# Recognizing a hydrophobic patch with an acidic rim

An exposed hydrophobic patch surrounded by carboxylates poses a double problem. A binder must cover the nonpolar surface while leaving the nearby charges either solvated or paired with suitable partners. A 76-residue helical minibinder faced such a site on a carrier domain-containing protein from Anaerolineae.

Target sequence: MDGKKLRCLRNARRCLANRKGSSIKKKDIKMDKKTIIEKLEKRIVSDILKEPGRTIAFDEALISSGLIDSFSMVDIALIVEDLFDVQIDDAELSADTFDTLDQLADLIQQRL

Starting binder: MRIRRIRRRIFEKLRDKVRPLKEVMNREMRRIESLPPKERARRAARLRRRFEERFEALKEQFRREEERLERELAAA

Here is the predicted structure of the unmutated complex.
Amino acid sequence: MDGKKLRCLRNARRCLANRKGSSIKKKDIKMDKKTIIEKLEKRIVSDILKEPGRTIAFDEALISSGLIDSFSMVDIALIVEDLFDVQIDDAELSADTFDTLDQLADLIQQRL
Amino acid sequence: MRIRRIRRRIFEKLRDKVRPLKEVMNREMRRIESLPPKERARRAARLRRRFEERFEALKEQFRREEERLERELAAA
Repeated sequence: MDGKKLRCLRNARRCLANRKGSSIKKKDIKMDKKTIIEKLEKRIVSDILKEPGRTIAFDEALISSGLIDSFSMVDIALIVEDLFDVQIDDAELSADTFDTLDQLADLIQQRL
Repeated sequence: MRIRRIRRRIFEKLRDKVRPLKEVMNREMRRIESLPPKERARRAARLRRRFEERFEALKEQFRREEERLERELAAA
């Protein structure tokens, strides 16, 4: 019974928020690429693939492999804006821009 | 910035137009599920190509609308 009360799990976001003192803004949070990839993976598998237990490797082709339809690139762009306040242009909606989580995370990190 | 809000609105409208298109494609994909694997794969590829062409046309339509609105903002 003592293990069912994991304080860290309930306060995960608060633990992160309190580490830097006054606030955690994107300038004070050094959001590394792995964290960006994990956030993207979670939203993509739940919102686009509708398979919340699924995982996506960071170098797995998303669009050229057919895993994600090209119309879902619009949804990805909106997810990116929601998560990171980074805007993706319509000209960038192609596999050349973000065919892997790795590529997409690089693009996001450069625009933070 | 007005341009960022215009682009966000256009993307949201594009998403809303794509949603019923994707639903029709998913319905057609379910209808061919009972076919033998080779025939199913062939028909699925044809369906995907057809719907991707419609998606490209929608993107072009909304790209043109974005350009028009940007010109109108610049002229005002």

All structures and binding effects described here were predicted by computation, and none was measured experimentally.

On the target, F71, V74, A77, L78 and L93 formed the nonpolar surface, bordered by D69, D75, E81, D82, D85, D89 and D90. The binder's first helix ran across the site, from R4 beside target Q87 to M25 against target F71, with R8 forming salt bridges to target E81 and D82. Its second helix brought F51 and F55 against target F71. This design was the initial running best, and all mutations were made in the binder.

## 1. R7H/V18I/E52Q/K59A

The variant R7H/V18I/E52Q/K59A ranked lower than the starting design and was set aside. Binder R7 had formed a salt bridge with target D89, and V18 had rested on target F71, while E52 and K59 only grazed the surface. The variant could not be placed reliably, so its contacts were unknown. A shorter, mostly neutral histidine may have forfeited the salt bridge, but that mutation was not tested alone.

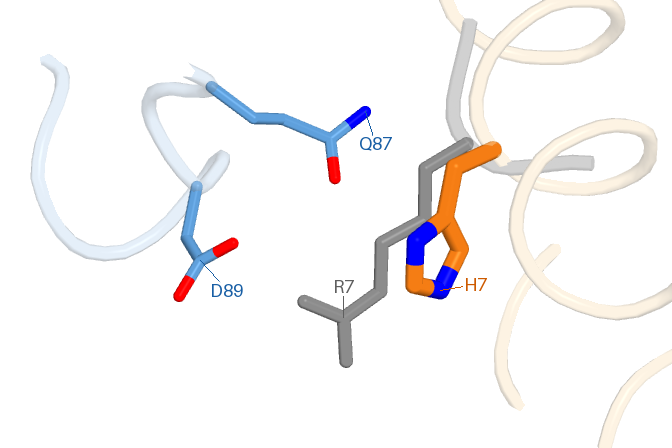
R7H near target Q87 and D89, overlaid on the earlier design's pose, with the old side chain in gray, the new one in orange and target residues in blue. These views use one predicted model apiece and draw its polar contacts as dashes; the text counts only contacts that most of the models share.

## 2. F11M

The single mutation F11M was predicted to boost binding greatly. The binder's phenylalanine had lain against target A77, D89, D90 and L93. Methionine gave up target D89, kept the rest and also reached V74 and L78. Elsewhere, binder E52 gained a hydrogen bond to target S70.

A flexible, unbranched side chain probably followed the contours of this nonpolar surface better than a rigid ring could. The variant became the running best.

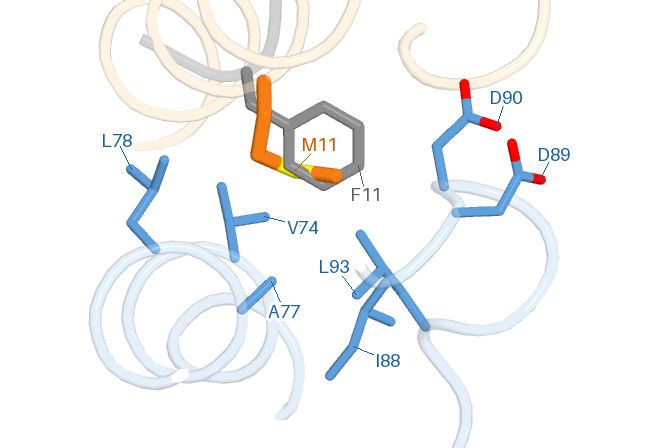
F11M among target V74, A77, L78, D89, D90 and L93.

## 3. E52R/F55L/K59E

E52R/F55L/K59E ranked far lower than the running best, and no dependable complex emerged. Binder E52 had hydrogen-bonded to target S70, F55 had covered target S70, F71 and V74, and K59 had leaned on target L93 while bonding to its backbone. Leucine offered less covering surface, and glutamate at position 59 put negative charge near the acidic rim. Either could have contributed, as could the charge reversal at position 52.

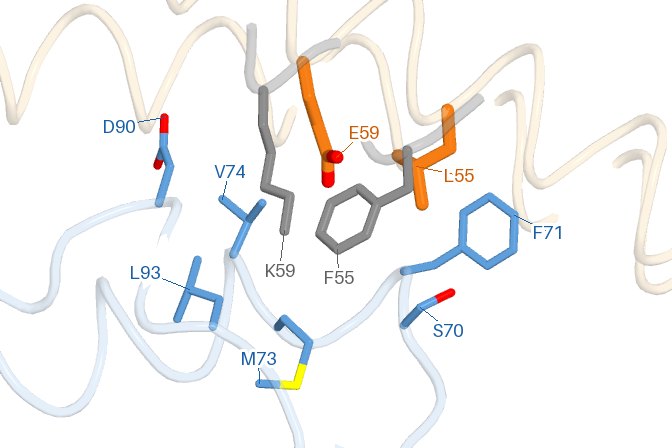
F55L and K59E with target S70, F71, V74, D90 and L93.

## 4. E12Q/L14N/E52Y/K59P

Combining E12Q/L14N/E52Y/K59P was predicted to diminish binding sharply. Binder E12 and L14 had touched target L78 and V74, respectively, while E52 and K59 had engaged target S70 and L93. The new binding geometry was uncertain, leaving only general chemistry as a guide. Asparagine would put a polar amide against a nonpolar surface, and proline, which lacks a backbone NH, may have distorted the second helix.

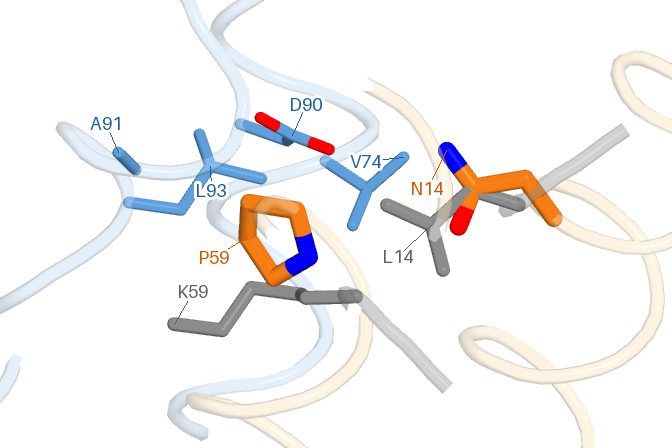
L14N and K59P, superimposed on the earlier pose, with target V74, D90, A91 and L93.

## 5. F51Y

With F51Y, the design ranked about level with the running best. Tyrosine lay against target F71 just as phenylalanine had, and its hydroxyl found no new partner on the target. The aromatic ring apparently did the same job in both designs, and the mutation was not carried forward.

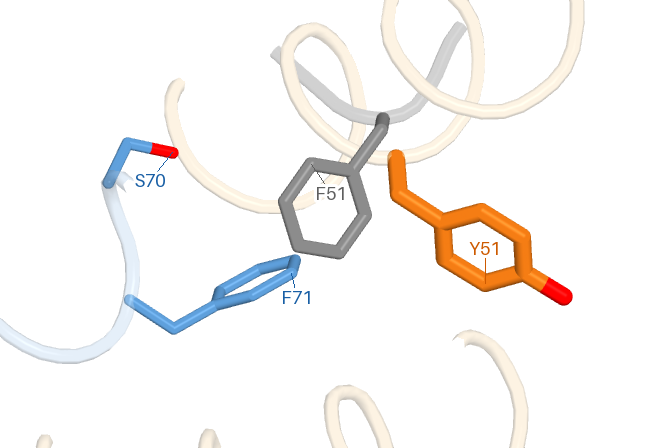
F51Y beside target S70 and F71.

## 6. R4L/R7L/F51E

R4L/R7L/F51E ranked far lower and yielded no trustworthy binding mode. In the running best, binder R4 formed a salt bridge with target D85 and a hydrogen bond to its backbone, and both R4 and R7 lay against target Q87. Leucine could not reproduce the polar interactions of an arginine side chain. Glutamate at position 51 also replaced an aromatic neighbor of target F71 with a charge. The chemistry thus appeared mismatched at both ends of the site, although the costs could not be separated.

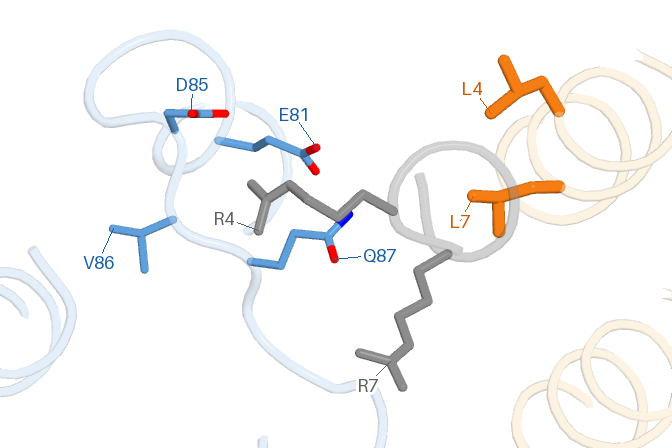
R4L and R7L, overlaid on the earlier pose, near target E81, D85 and Q87.

## 7. F55Y

Adding a hydroxyl through F55Y was predicted to diminish binding. The ring still met target S70, F71 and V74, but binder K22 lost both its packing and its salt bridge with target D69. The hydroxyl may have shifted how the helices sat on the target, so that the cost appeared away from the mutated residue. The running best kept F55.

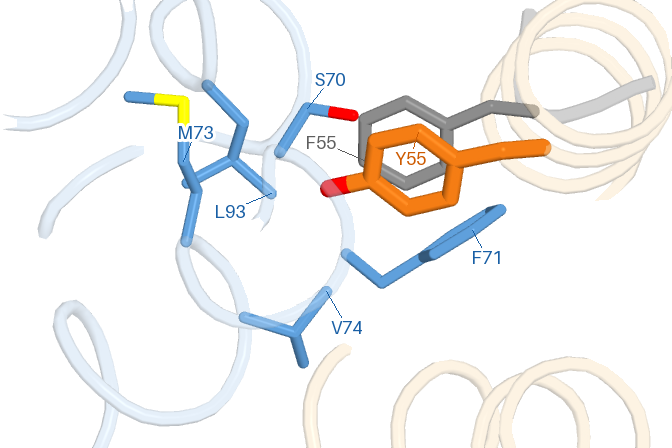
F55Y with target S70, F71, M73, V74 and L93.

## 8. R4Q/F51V/K59S/R63K

The variant R4Q/F51V/K59S/R63K ranked much lower than the running best, and its position on the target was unresolved. Glutamine lacked the charge with which binder R4 had paired with target D85. Valine and serine were shorter than the side chains that had reached target F71 and L93, while binder R63 had only brushed target D90. Several weakened contacts may have added up.

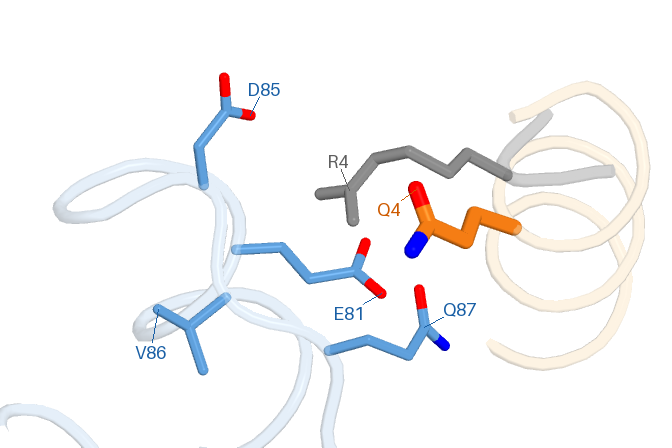
R4Q near target E81, D85, V86 and Q87.

## 9. E12H/L21V/K22H/M25I

Predicted binding was greatly diminished by E12H/L21V/K22H/M25I. Binder E12 had touched target L78, while L21, K22 and M25 had gathered around target D69 and F71, with K22 supplying a salt bridge. No reliable structure showed what replaced these contacts. Histidine was probably a poor substitute for lysine's charge and reach, and the β-branched valine and isoleucine generally suit helices less well than the residues they replaced.

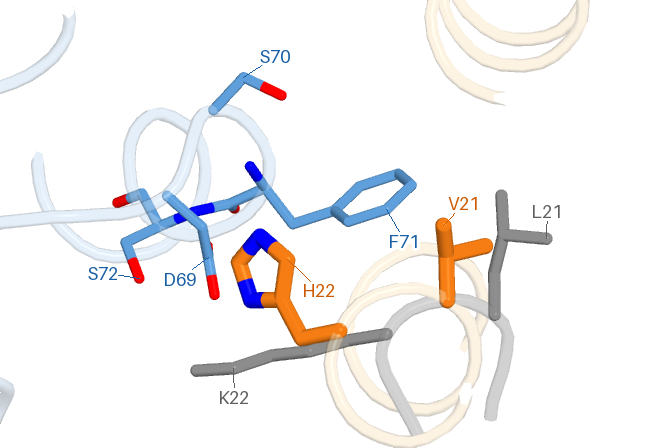
K22H and L21V, placed on the earlier pose, beside target D69, S70, F71 and S72.

## 10. F51H

F51H left predicted binding essentially unchanged and was not adopted. Histidine preserved the contact with target F71 despite being smaller and more polar than phenylalanine. Together with F51Y, this suggested that binder position 51 accepted flat rings of differing polarity.

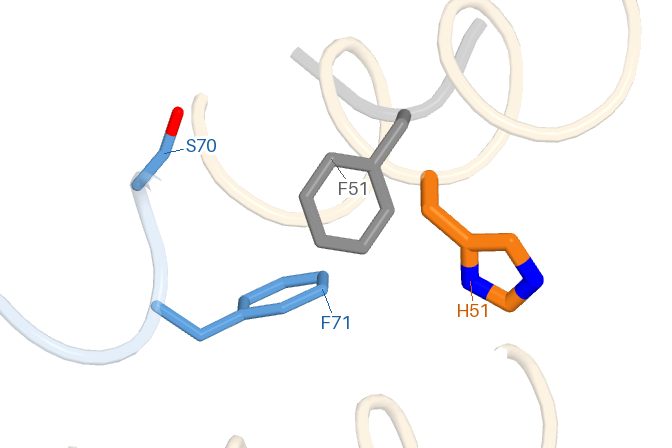
F51H next to target S70 and F71.

## 11. L14M/K22T/R63Q

L14M/K22T/R63Q ranked far lower, with no well-defined complex. Binder L14 had contacted target V74, K22 had spanned target D69 and F71, and R63 had been marginal. Short, neutral threonine could not maintain the salt bridge to target D69. That loss was a plausible cause, since it had also accompanied the lower rank of F55Y, but the other mutations could not be ruled out.

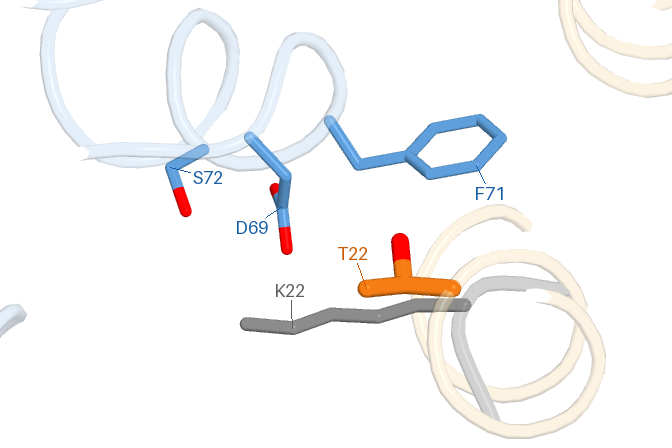
K22T, superimposed on the earlier pose, with target D69, F71 and S72.

## 12. R4I/L21M/F51M/E52Y

The set R4I/L21M/F51M/E52Y was predicted to diminish binding severely, and its contacts could not be assigned. Isoleucine removed the charged group that binder R4 had offered target D85. The other mutations altered L21 and F51, both neighbors of target F71, and E52, the partner of target S70. Every variant that replaced R4 had fared badly, but each had also replaced F51, so the evidence for R4 remained circumstantial.

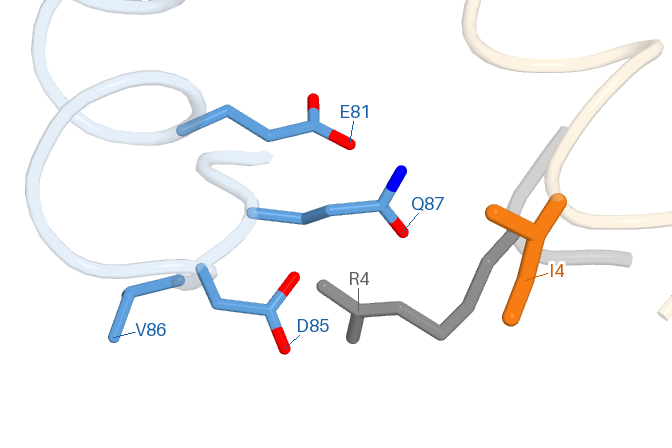
R4I, overlaid on the earlier pose, beside target E81, D85 and Q87.

## 13. R7K/R19H/K59I/E66R

R7K/R19H/K59I/E66R ranked higher and became the running best, with F11M retained. Binder E66 had held a negative charge near target D89 and D90, whereas R66 formed a salt bridge with D90. Binder K7 stayed against target Q87 and paired with D89, and H19 hydrogen-bonded to target D75 from a position that had made no lasting contact. Binder I59 gave up lysine's hydrogen bond to the target backbone but fitted against target D90 and L93.

Elsewhere, binder F55 reached target M73, and E52 lost its bond to target S70. A better match to the acidic rim probably outweighed the lost hydrogen bonds, though no single mutation could be credited.

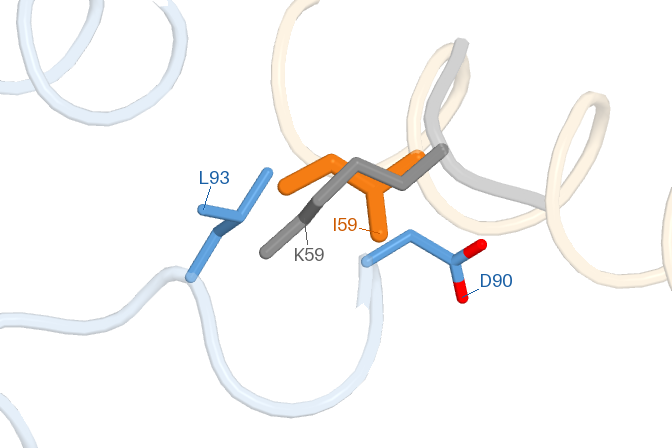
K59I beside target D90 and L93.

## 14. K7F/R15K/I59L

Against the new running best, K7F/R15K/I59L ranked far lower and had no credible bound arrangement. Phenylalanine could not sustain the salt bridge from binder K7 to target D89. Position 7 had lacked that bridge in the F11M design too, so its loss was perhaps not the whole explanation. The other mutations preserved charge or hydrophobicity but changed shape where binder R15 had covered target V74 and L78 and I59 had met target D90 and L93.

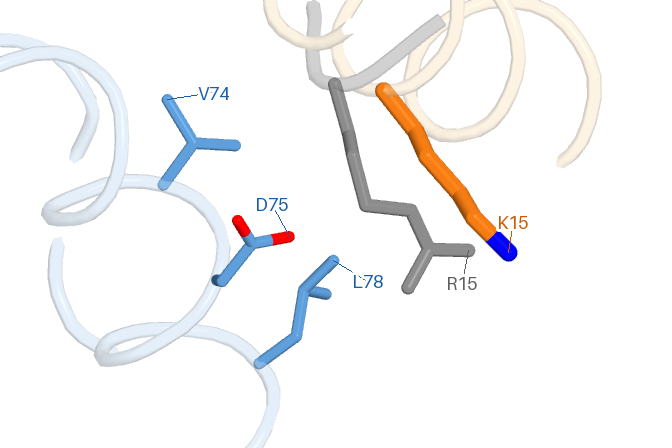
R15K, placed on the earlier pose, with target V74, D75 and L78.

## 15. V18A/M29L/R63S

V18A/M29L/R63S was predicted to boost binding, and all three mutations entered the running best. Binder S63 formed a hydrogen bond with target D90, which arginine had only skimmed. Binder A18 retained little of valine's contact with target F71, F55 lost target M73, and position 29 made no persistent contact before or after. The new hydrogen bond was the most visible possible benefit, but the contacts did not reveal whether V18A or M29L helped.

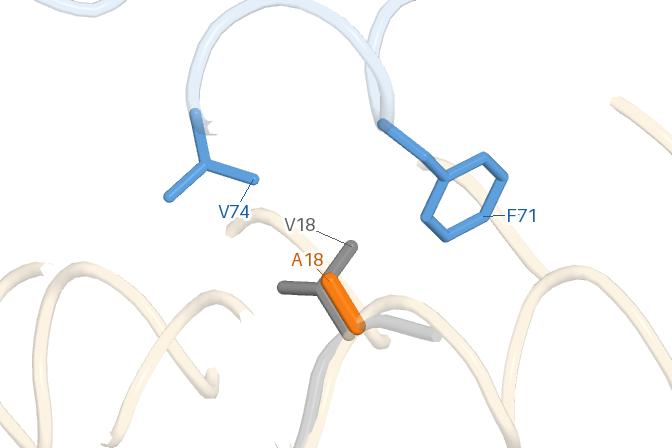
V18A near target F71 and V74.

## 16. F55M/S63E/R66K

F55M/S63E/R66K ranked lower and was not kept. Binder M55 still touched target S70 and F71, and K66 retained the salt bridges to target D89 and D90, though without arginine's packing on D90. Binder E63 made a backbone hydrogen bond with target D90 but brought a like charge close to it. Binder A18 gained contact with target F71, while I59 lost target L93. Charge repulsion and looser packing near target D90 and L93 were plausible causes of the decline.

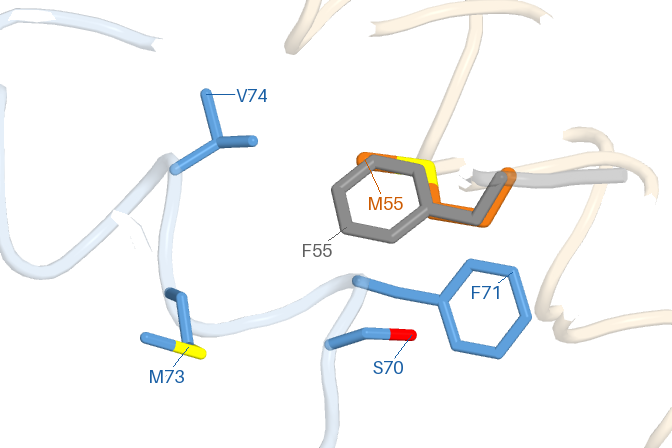
F55M with target S70, F71, M73 and V74.

## The resulting interface

The best design overall was variant 15, which carried R7K/F11M/V18A/R19H/M29L/K59I/R63S/E66R. It ranked far higher than the starting design, and its interface was predicted with confidence.

Final binder: MRIRRIKRRIMEKLRDKAHPLKEVMNRELRRIESLPPKERARRAARLRRRFEERFEALIEQFSRERERLERELAAA

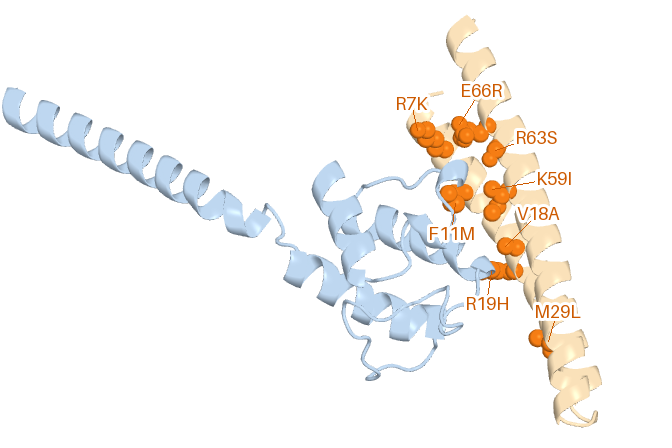
The whole final complex, with the target in pale blue, the binder in pale orange and side chains that differ from the start as orange spheres.

At the center of the site, the predictions favored a flexible nonpolar side chain at binder position 11, where methionine spanned target V74, A77, L78 and L93. This was the only gain traced to a single mutation. Binder L14, R15 and I59 extended the cover, while L21, M25 and F55 surrounded target F71. Phenylalanine was preferred to tyrosine at position 55, whereas position 51 accepted either, as well as histidine.

Around the rim, the predictions favored long cationic side chains: binder R4 for target D85, K7 for D89, R8 for E81 and D82, K22 for D69, and R66 for D89 and D90. Smaller polar residues, binder H19 and S63, supplied hydrogen bonds to target D75 and D90. These preferences rested on modelled contacts and combined mutations, and R8 was never varied. Within those limits, the predictions argued against removing the charge at binder positions 4 and 22, putting proline in a contact helix, or placing acidic side chains beside the target's carboxylates.